The binder, an antibody Fv, covers a patch of a glutaredoxin-like protein where a helix bearing arginine and lysine side chains lies beside loops and a short stretch of strand, with aromatic, aliphatic and polar groups exposed.

Target: MSNHVTLYTTTWCPFCQRLTKALDRTNTPYTNIDVEQDLDAAAWVESVNDGNRVVPTVKYSDGTHATNPPASEVRRKLEELSS

Starting Fv: VH: DVQLQESGPSLVKPSQTLSLTCSVTGDSVSDDDWSWIRKFPGNRLEYMGYVSSKGNAYYNPSLKSRISITRDTSKNQYYLDLNSVTTEDTATYYCANTPLEYWGQGTLVTVSA VL: DIVLTQSPATLSVTPGNSVSLSCRASQSVLNYLHWYQQKSHESPRLLIKFAFLKESGIPSRFSGSGSGTDFTLSINSVETEDFGMYFCQQGKFPQPTFGGGTKLEIK

Co-folded model of the target and the binder:
């Protein structure tokens, strides 16, 4: 399965849970990476957030990213990438 | 725009159960996790717990024997029940979404004989 | 439980001056530290999340810094609408806890 959307999250963060619940509610496909279990993922998140591990951070298949985006932005970007 | 509004009694007698309602508009109670927080005289804030989008609850261990947080998705409301209150439970009670981004206006509950 | 200690308890400032508010955690919370403003007769308002990230609509004069155990909320050129209480909140261990607050008042 080709995913355009990768979420960098922790399992306990309520901001992450809000985003994943909103995307799940609309059946929006994504890959989820737990940054506490993946040091390379954590390093990437820090590299795009001025050295800070800000979750959720979203990476798209076109190489762009978004820090703490609303679910509507993620869905809009996915539609763009899927066409 | 998510809006939350607390309602319930402003005065409760010691040993009774404090029961509050949070009415949610702009979102469905079934679609998120919903919290209760209280602020004591002297500005100390205490996180009390939440009810999940699946109906499961988490409670602050200091309250676990006395607290119940429930919801009614058909009314789009969730509830706080705090049993066996004392004057030390006098506080302003807030409902909020679980990231604590959207808060109700708060309701002062006084526990007094 | 993680104790958050805010200092000073009260900070008197003349509008136009800059201030820094401190929050210290009893153990590391990494960058999972959030800041709230509460004005009289209002509910708390989220200002800063993850120590650094401003919430939408928060003026540029607000900024956050720190990680681990020592955190700072800075307000450049305080305006009259900024007076009120400021709370820090850790969002990781073992459940959310709040600092005791700093009251920002007119000098």
């Amino acid at each position: 399965m080709s995913n355009h959307v990768t979420l960098y999250t922790t399992t306990w963060c309520p901001f992450c849970q809000r985003l994943t619940k909103a995307l799940d509610r609309t059946n929006t496909p994504y890959t989820n990476i737990d940054v506490e279990q993946d040091l390379d993922a954590a390093a990437w998140v820090e590299s795009v957030n001025d050295g800070n591990r800000v979750v959720p951070t979203v990476k798209y298949s076109d190489g762009t990213h978004a820090t703490n985006p609303p679910a509507s932005e993620v869905r809009r970007k996915l539609e763009e990438l899927s066409s | 725009d998510v809006q939350l509004q607390e309602s319930g009694p402003s005065l409760v007698k010691p040993s009774q159960t404090l029961s509050l309602t949070c009415s949610v508009t702009g979102d469905s109670v079934s679609d998120d996790d919903w919290s209760w927080i209280r602020k004591f005289p002297g500005n100390r804030l205490e996180y009390m717990g939440y009810v999940s989008s699946k109906g499961n609850a988490y409670y602050n261990p200091s309250l676990k024997s006395r607290i119940s947080i429930t919801r009614d998705t058909s009314k789009n409301q969730y509830y706080l029940d705090l049993n066996s209150v004392t004057t030390e439970d006098t506080a302003t009670y807030y409902c909020a979404n679980t990231p604590l981004e959207y808060w109700g206006q708060g309701t002062l509950v006084t526990v007094s004989a | 439980d993680i104790v958050l200690t805010q200092s000073p308890a009260t900070l008197s400032v003349t509008p136009g001056n800059s201030v820094s508010l401190s929050c210290r955690a009893s153990q590391s919370v990494l960058n999972y530290l959030h800041w709230y403003q509460q004005k009289s007769h209002e509910s708390p308002r989220l200002l800063i999340k993850f120590a650094f990230l401003k919430e939408s609509g928060i003026p540029s004069r607000f900024s956050g810094s720190g990680s681990g155990t020592d955190f700072t909320l800075s307000i450049n050129s305080v305006e009259t609408e900024d007076f009120g209480m400021y709370f820090c909140q850790q969002g990781k261990f073992p459940q959310p806890t709040f600092g005791g607050g700093t009251k920002l008042e007119i000098k």

All structures and changes in binding here come from computation, not from laboratory measurement. Numbering is sequential along each chain, and residues without a heavy-chain or light-chain label belong to the target. Each variant is built on the best design so far, called the reference.

## Heavy-chain D31S

This change removes a negative charge from CDR-H1. The starting Fv has no reliable placement on the target, so the aspartate's partners are unknown. In terms of predicted binding, D31S is neither a gain nor a loss. The placement stays uncertain, and the change is not kept.

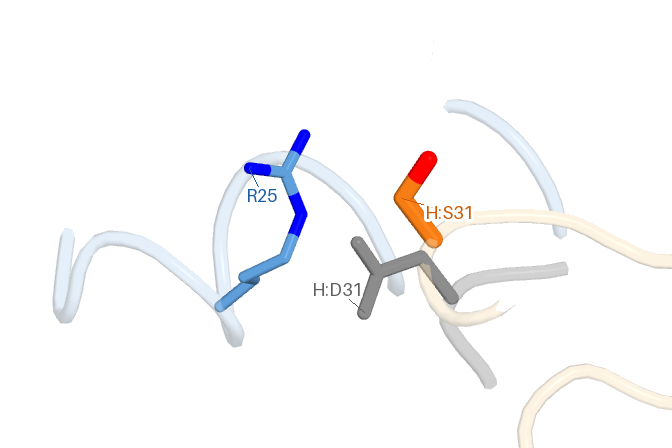
Heavy-chain D31S near Arg25, with the old side chain gray, the new one orange and the target blue. Only one of the repeated predictions is pictured each time, with dashes for its possible hydrogen bonds; the text goes by what most predictions agree on, which may be fewer bonds.

## Light-chain Y32R and F52W

A CDR-L1 tyrosine becomes arginine and a CDR-L2 phenylalanine becomes tryptophan, neither having assignable contacts. The variant's computed affinity seems lower than the reference's. With neither complex well defined, contacts cannot explain this, and both changes are dropped.

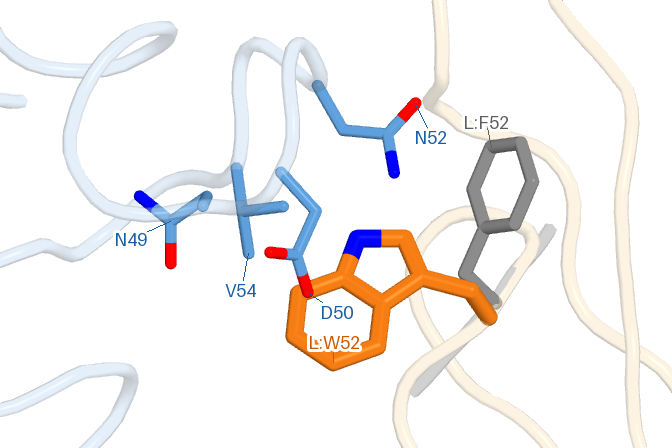
Light-chain F52W with Asn49, Asp50, Asn52 and Val54.

## Heavy-chain D33N

Another CDR-H1 aspartate with unknown partners becomes its neutral amide. In simulations of the complex, the variant is predicted to bind about as favorably as the reference. It still finds no dependable orientation, so the starting design stands.

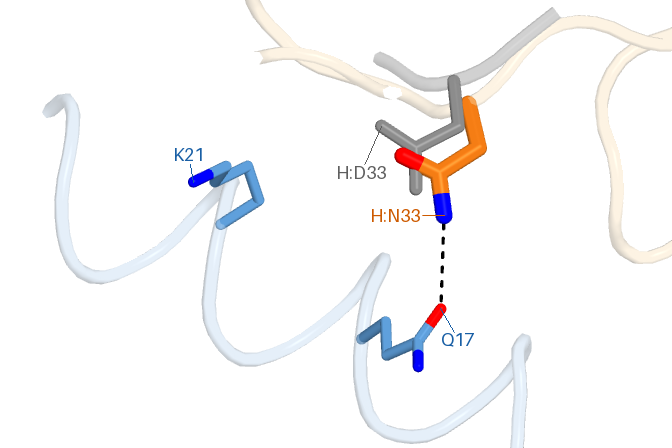
Heavy-chain D33N with Gln17 and Lys21.

## Heavy-chain S53D

A CDR-H2 serine, also without assignable contacts, becomes aspartate. Relative to the reference, this is predicted to strengthen the association. The complex is now well defined, with the aspartate lying against Lys21 in a salt bridge. Pairing with the basic helix plausibly helps fix the Fv's orientation. This variant becomes the reference.

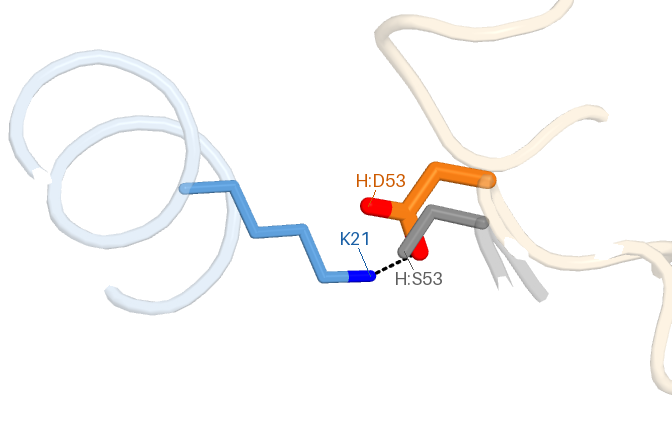
Heavy-chain S53D with Lys21.

## Light-chain N31S

Serine replaces a CDR-L1 asparagine that hydrogen-bonds to the backbone of Arg53. Following the change, modelled binding is enhanced. Serine keeps that bond, and also rests against Asn52 and hydrogen-bonds to it. The shorter side chain probably lets the two loops fit more closely. N31S is carried forward.

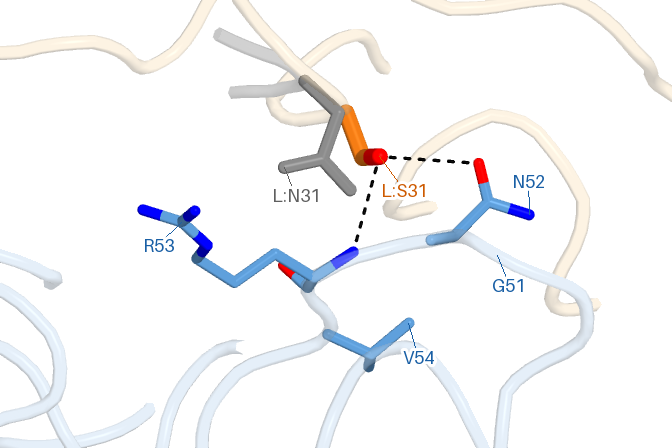
Light-chain N31S beside the target loop from Gly51 to Val54.

## Heavy-chain T98F and light-chain L53Q

The CDR-H3 threonine only grazes Pro14, while the CDR-L2 leucine lies against Thr67 and Asn68. Prediction places the variant with phenylalanine and glutamine far below the reference. The Fv loses its defined placement. The ring may crowd the interface, or glutamine may give up useful nonpolar contact, but the two effects cannot be separated. Neither change is kept.

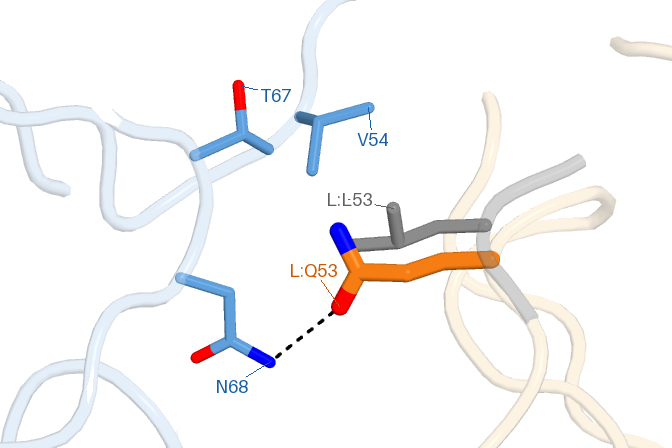
Light-chain L53Q with Val54, Thr67 and Asn68.

## Light-chain L30D

Aspartate replaces a CDR-L1 leucine that just reaches Arg53. For expected binding, this is neither an advance nor a setback. The aspartate finds no lasting partner, and light-chain Phe93 loses contact with Trp12. Evidently an acid near an arginine does not guarantee a salt bridge. The reference stays.

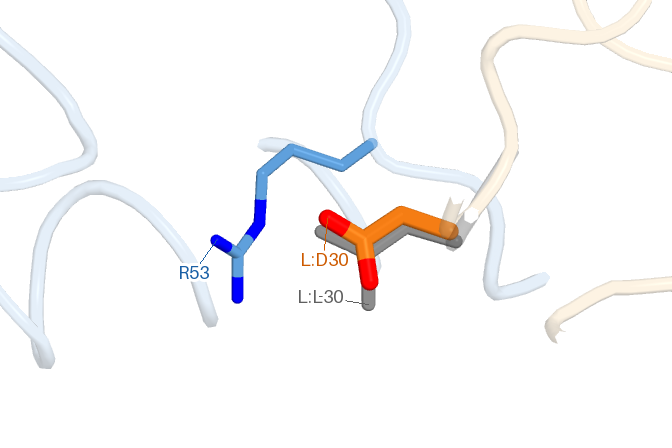
Light-chain L30D with Arg53.

## Heavy-chain D31M and E101Y

Two acids are replaced together. The CDR-H1 aspartate meets Arg25 through a salt bridge, packing and a backbone hydrogen bond, while the CDR-H3 glutamate touches Phe15 and pairs with Arg18. The variant's predicted affinity appears lower than the reference's.

Methionine keeps the backbone bond and packing, and tyrosine contacts Phe15 and Arg18, but both original salt bridges go. Elsewhere, heavy-chain Asp32 pairs with Arg18, light-chain His34 reaches Phe15, and light-chain Phe93 leaves Trp12. Less negative charge facing the helix is a likely cost, though neither change can be singled out. Both are discarded.

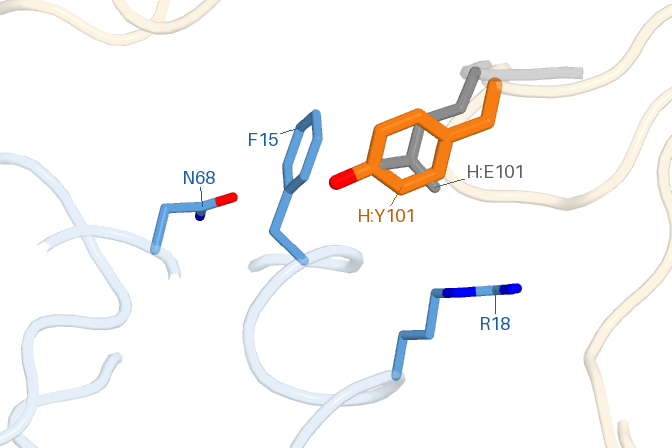
Heavy-chain E101Y with Phe15, Arg18 and Asn68.

## Heavy-chain P99S and light-chain A51L

The CDR-H3 proline sits against Pro14 and Phe15, and the CDR-L2 alanine brushes Asn52. In simulations, the variant with serine and leucine is predicted to bind more favorably than the reference. Both new residues make the same contacts as the old, but heavy-chain Asp27 and Asp32 each gain a salt bridge to Arg18. The benefit may thus be indirect, perhaps from a loop relaxing without its proline, although neither change is tested alone. Both enter the reference.

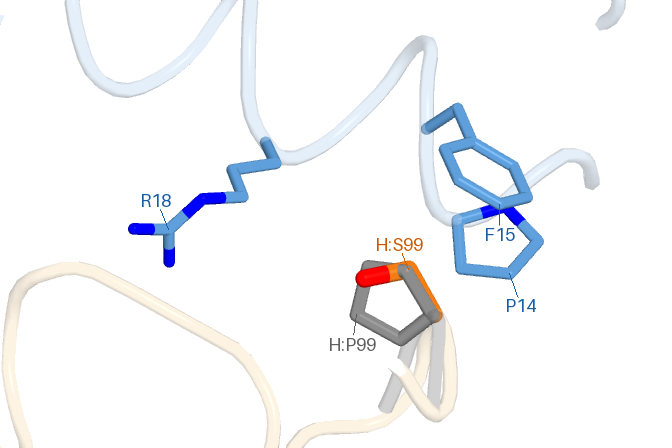
Heavy-chain P99S with Pro14, Phe15 and Arg18.

## Light-chain Y32Q

Glutamine replaces the CDR-L1 tyrosine that lies against Trp12. Relative to the reference, this greatly weakens the computed association. Glutamine still touches Trp12, light-chain Leu30 joins it, and light-chain Phe50 reaches Asn68. However, heavy-chain Thr98 leaves Pro14, light-chain Ser31 no longer nestles against Asn52, and light-chain Lys49 loses a hydrogen bond to Asn68. The tyrosine seems to seat the wider interface in a way a flexible amide cannot, and it stays.

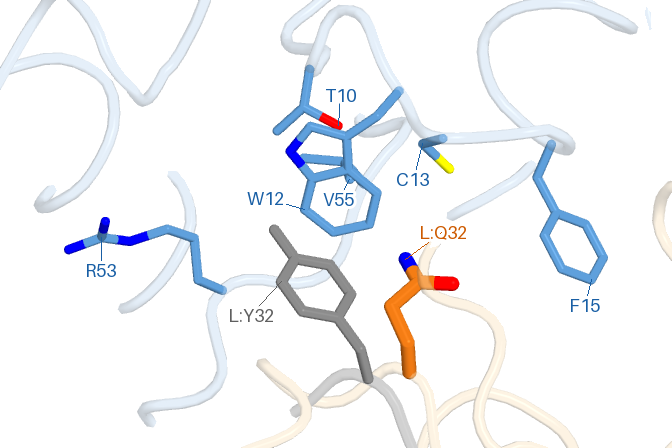
Light-chain Y32Q with target residues including Trp12, Phe15 and Arg53.

## Light-chain S31Y

Tyrosine replaces the serine that hydrogen-bonds to Asn52 and the Arg53 backbone. After this change, predicted binding is sharply reduced, and the Fv has no reliable placement. Serine outdoes asparagine here and tyrosine fares badly, which suggests there is little room against the target loop. Serine is retained.

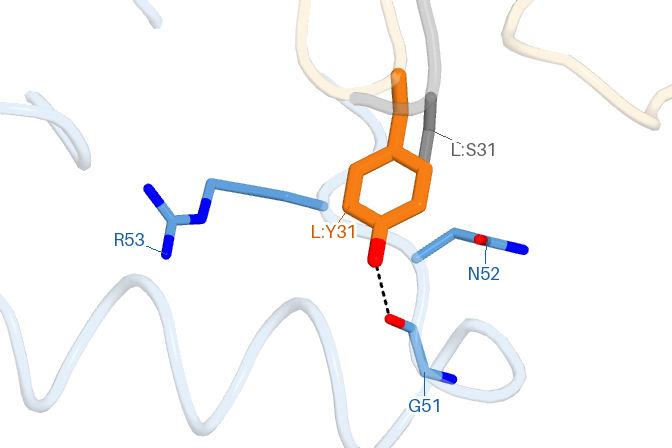
Light-chain S31Y with Gly51, Asn52 and Arg53.

## Light-chain F93Q

This CDR-L3 phenylalanine touches Trp12. Prediction puts the glutamine variant about level with the reference. Glutamine makes no persistent contact, so the ring's contribution is probably small. The change is not adopted.

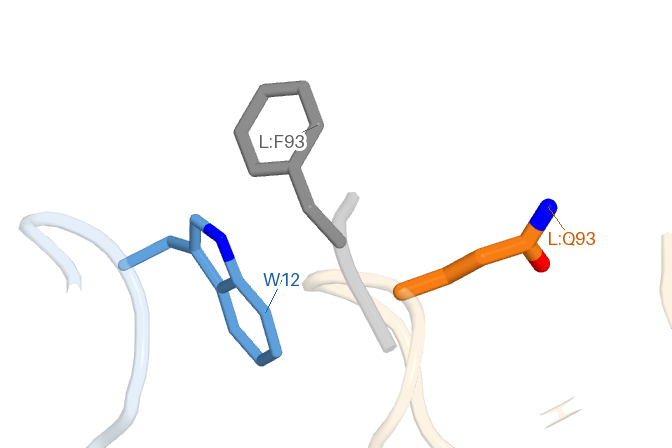
Light-chain F93Q with Trp12.

## Heavy-chain D31N and Y102W

The aspartate lies along Arg25 in a salt bridge, and the CDR-H3 tyrosine skims Arg18. In terms of modelled binding, the pair of changes is neither a gain nor a loss. Asparagine stays against Arg25, with hydrogen bonds replacing the salt bridge, and tryptophan contacts Arg18 more fully. A neutral polar partner may suffice for Arg25, or the changes may offset each other. The reference stands.

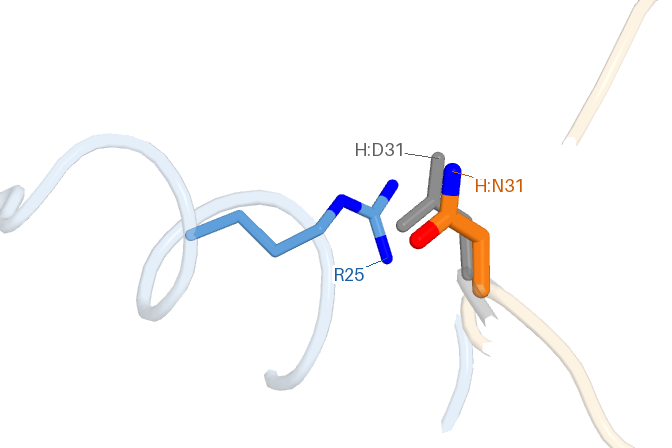
Heavy-chain D31N with Arg25.

## Heavy-chain S99E

Glutamate replaces the serine next to Pro14 and Phe15. The variant's expected affinity is lower than the reference's. Glutamate keeps both contacts and adds a salt bridge to Arg18, so contacts alone do not explain the loss. Perhaps burying a larger, charged group beside nonpolar rings costs more than it returns, since Arg18 already has acidic partners. Serine stays.

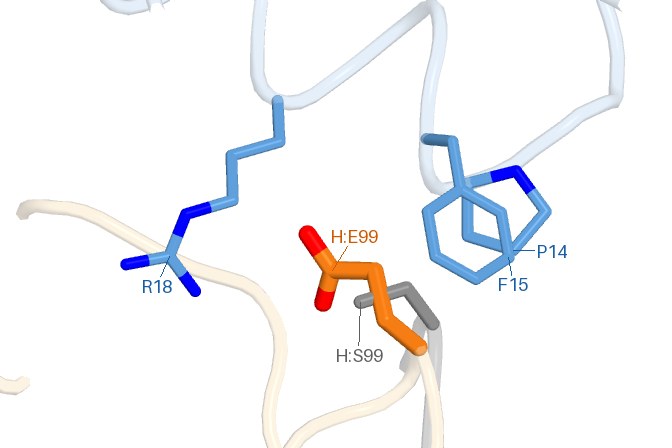
Heavy-chain S99E with Pro14, Phe15 and Arg18.

## Heavy-chain S99K and light-chain Y32F

The same serine beside Pro14 and Phe15 becomes lysine, while the tyrosine against Trp12 loses its hydroxyl. From the simulations, this variant is expected to bind far less favorably than the reference, and it has no settled orientation. A long, positive side chain near Arg18 is a plausible cause, but the missing hydroxyl may matter too. Neither change is kept.

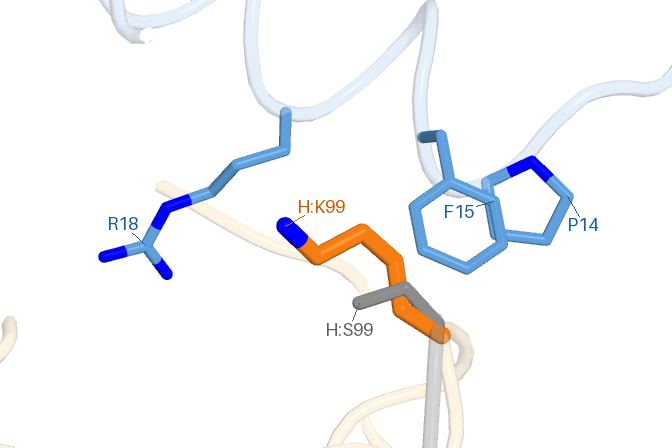
Heavy-chain S99K with Pro14, Phe15 and Arg18.

## Light-chain F93N

The CDR-L3 phenylalanine against Trp12 now becomes asparagine. This leaves the predicted association essentially unaltered. Asparagine does touch Trp12, where glutamine does not, yet the outcomes match, again suggesting a tolerant position. The reference is unchanged.

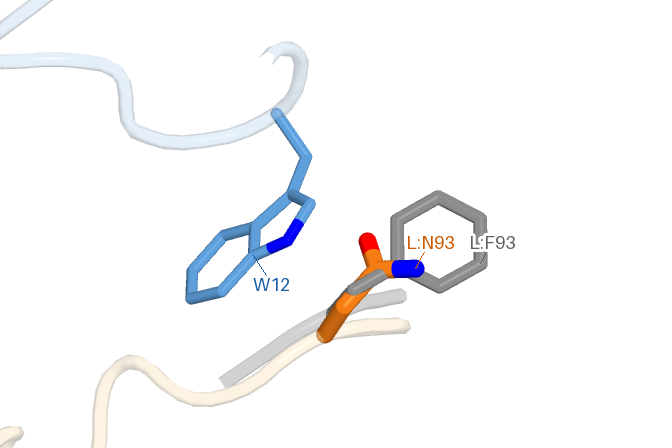
Light-chain F93N with Trp12.

## Heavy-chain T98H and light-chain F52A

Histidine replaces the threonine now resting on Pro14, and alanine replaces a CDR-L2 phenylalanine that covers Asn52 and Val54. Following these changes, computed binding is enhanced. Histidine keeps the Pro14 contact, alanine only grazes Asn52, and light-chain Leu51 settles against that asparagine. Removing the ring may let CDR-L2 sit better, or histidine may suit Pro14 better, so the credit cannot be assigned. Both changes are carried forward.

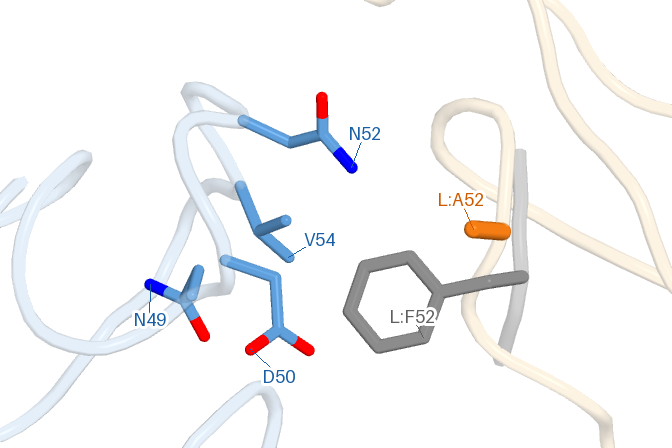
Light-chain F52A with Asn49, Asp50, Asn52 and Val54.

## Heavy-chain D27W and light-chain F50Y

The CDR-H1 aspartate pairs with Arg18, and the CDR-L2 phenylalanine sits among Phe15, Val54 and Val55. Prediction places the variant with tryptophan and tyrosine far below the reference. Tryptophan lies against Arg18, which gains a salt bridge to heavy-chain Glu101 instead. Tyrosine keeps the ring's contacts and hydrogen-bonds to the Val55 backbone. Losing the acid, adding bulk or burying a hydroxyl in a nonpolar site could each outweigh these gains. Both changes are dropped.

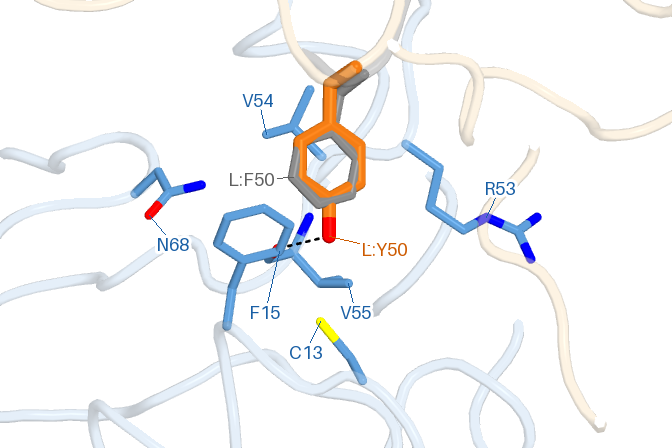
Light-chain F50Y with target residues including Phe15, Val54 and Val55.

## The resulting design

The best design carries heavy-chain S53D, T98H and P99S with light-chain N31S, A51L and F52A. It is predicted to bind far better than the start, through a confidently modelled interface.

Final Fv: VH: DVQLQESGPSLVKPSQTLSLTCSVTGDSVSDDDWSWIRKFPGNRLEYMGYVSDKGNAYYNPSLKSRISITRDTSKNQYYLDLNSVTTEDTATYYCANHSLEYWGQGTLVTVSA VL: DIVLTQSPATLSVTPGNSVSLSCRASQSVLSYLHWYQQKSHESPRLLIKFLALKESGIPSRFSGSGSGTDFTLSINSVETEDFGMYFCQQGKFPQPTFGGGTKLEIK

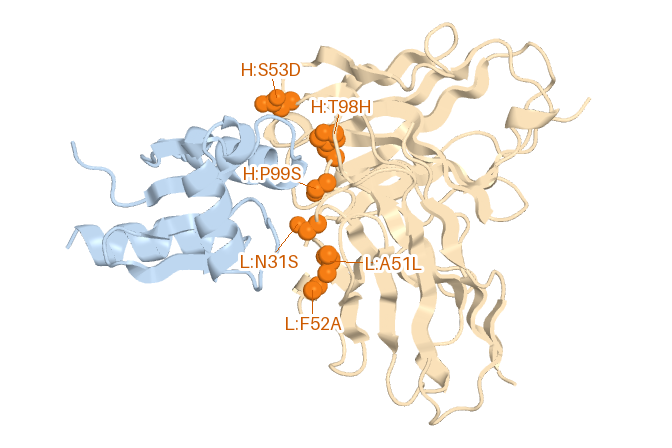
The final complex, target pale blue and binder pale orange, with side chains that differ from the start as orange spheres.

## What this surface wants

The predictions favor an acidic heavy chain facing the basic helix. Heavy-chain Asp27 and Asp32 pair with Arg18, heavy-chain Asp33 and Asp53 with Lys21, and heavy-chain Asp31 with Arg25, where an amide may also serve. Against Pro14 and Phe15, they favor a small, neutral residue at heavy-chain 99, flanked in the best design by heavy-chain His98 and Glu101.

On the light chain, they favor a small hydrogen-bonding residue at 31 for the Asn52–Arg53 loop and tyrosine at 32 against Trp12. The best design also sets light-chain Phe50 among Phe15, Val54 and Val55, light-chain Lys49 against Phe15 and Asn68, and light-chain Leu51 and Ala52 beside the target's Asn52. Light-chain positions 30 and 93 appear tolerant.

The predictions argue against bulk at light-chain 31, losing the ring at light-chain 32 and placing a long, charged side chain at heavy-chain 99. More tentatively, since those changes come in pairs, they also disfavor trading the helix-facing acids for large, uncharged residues.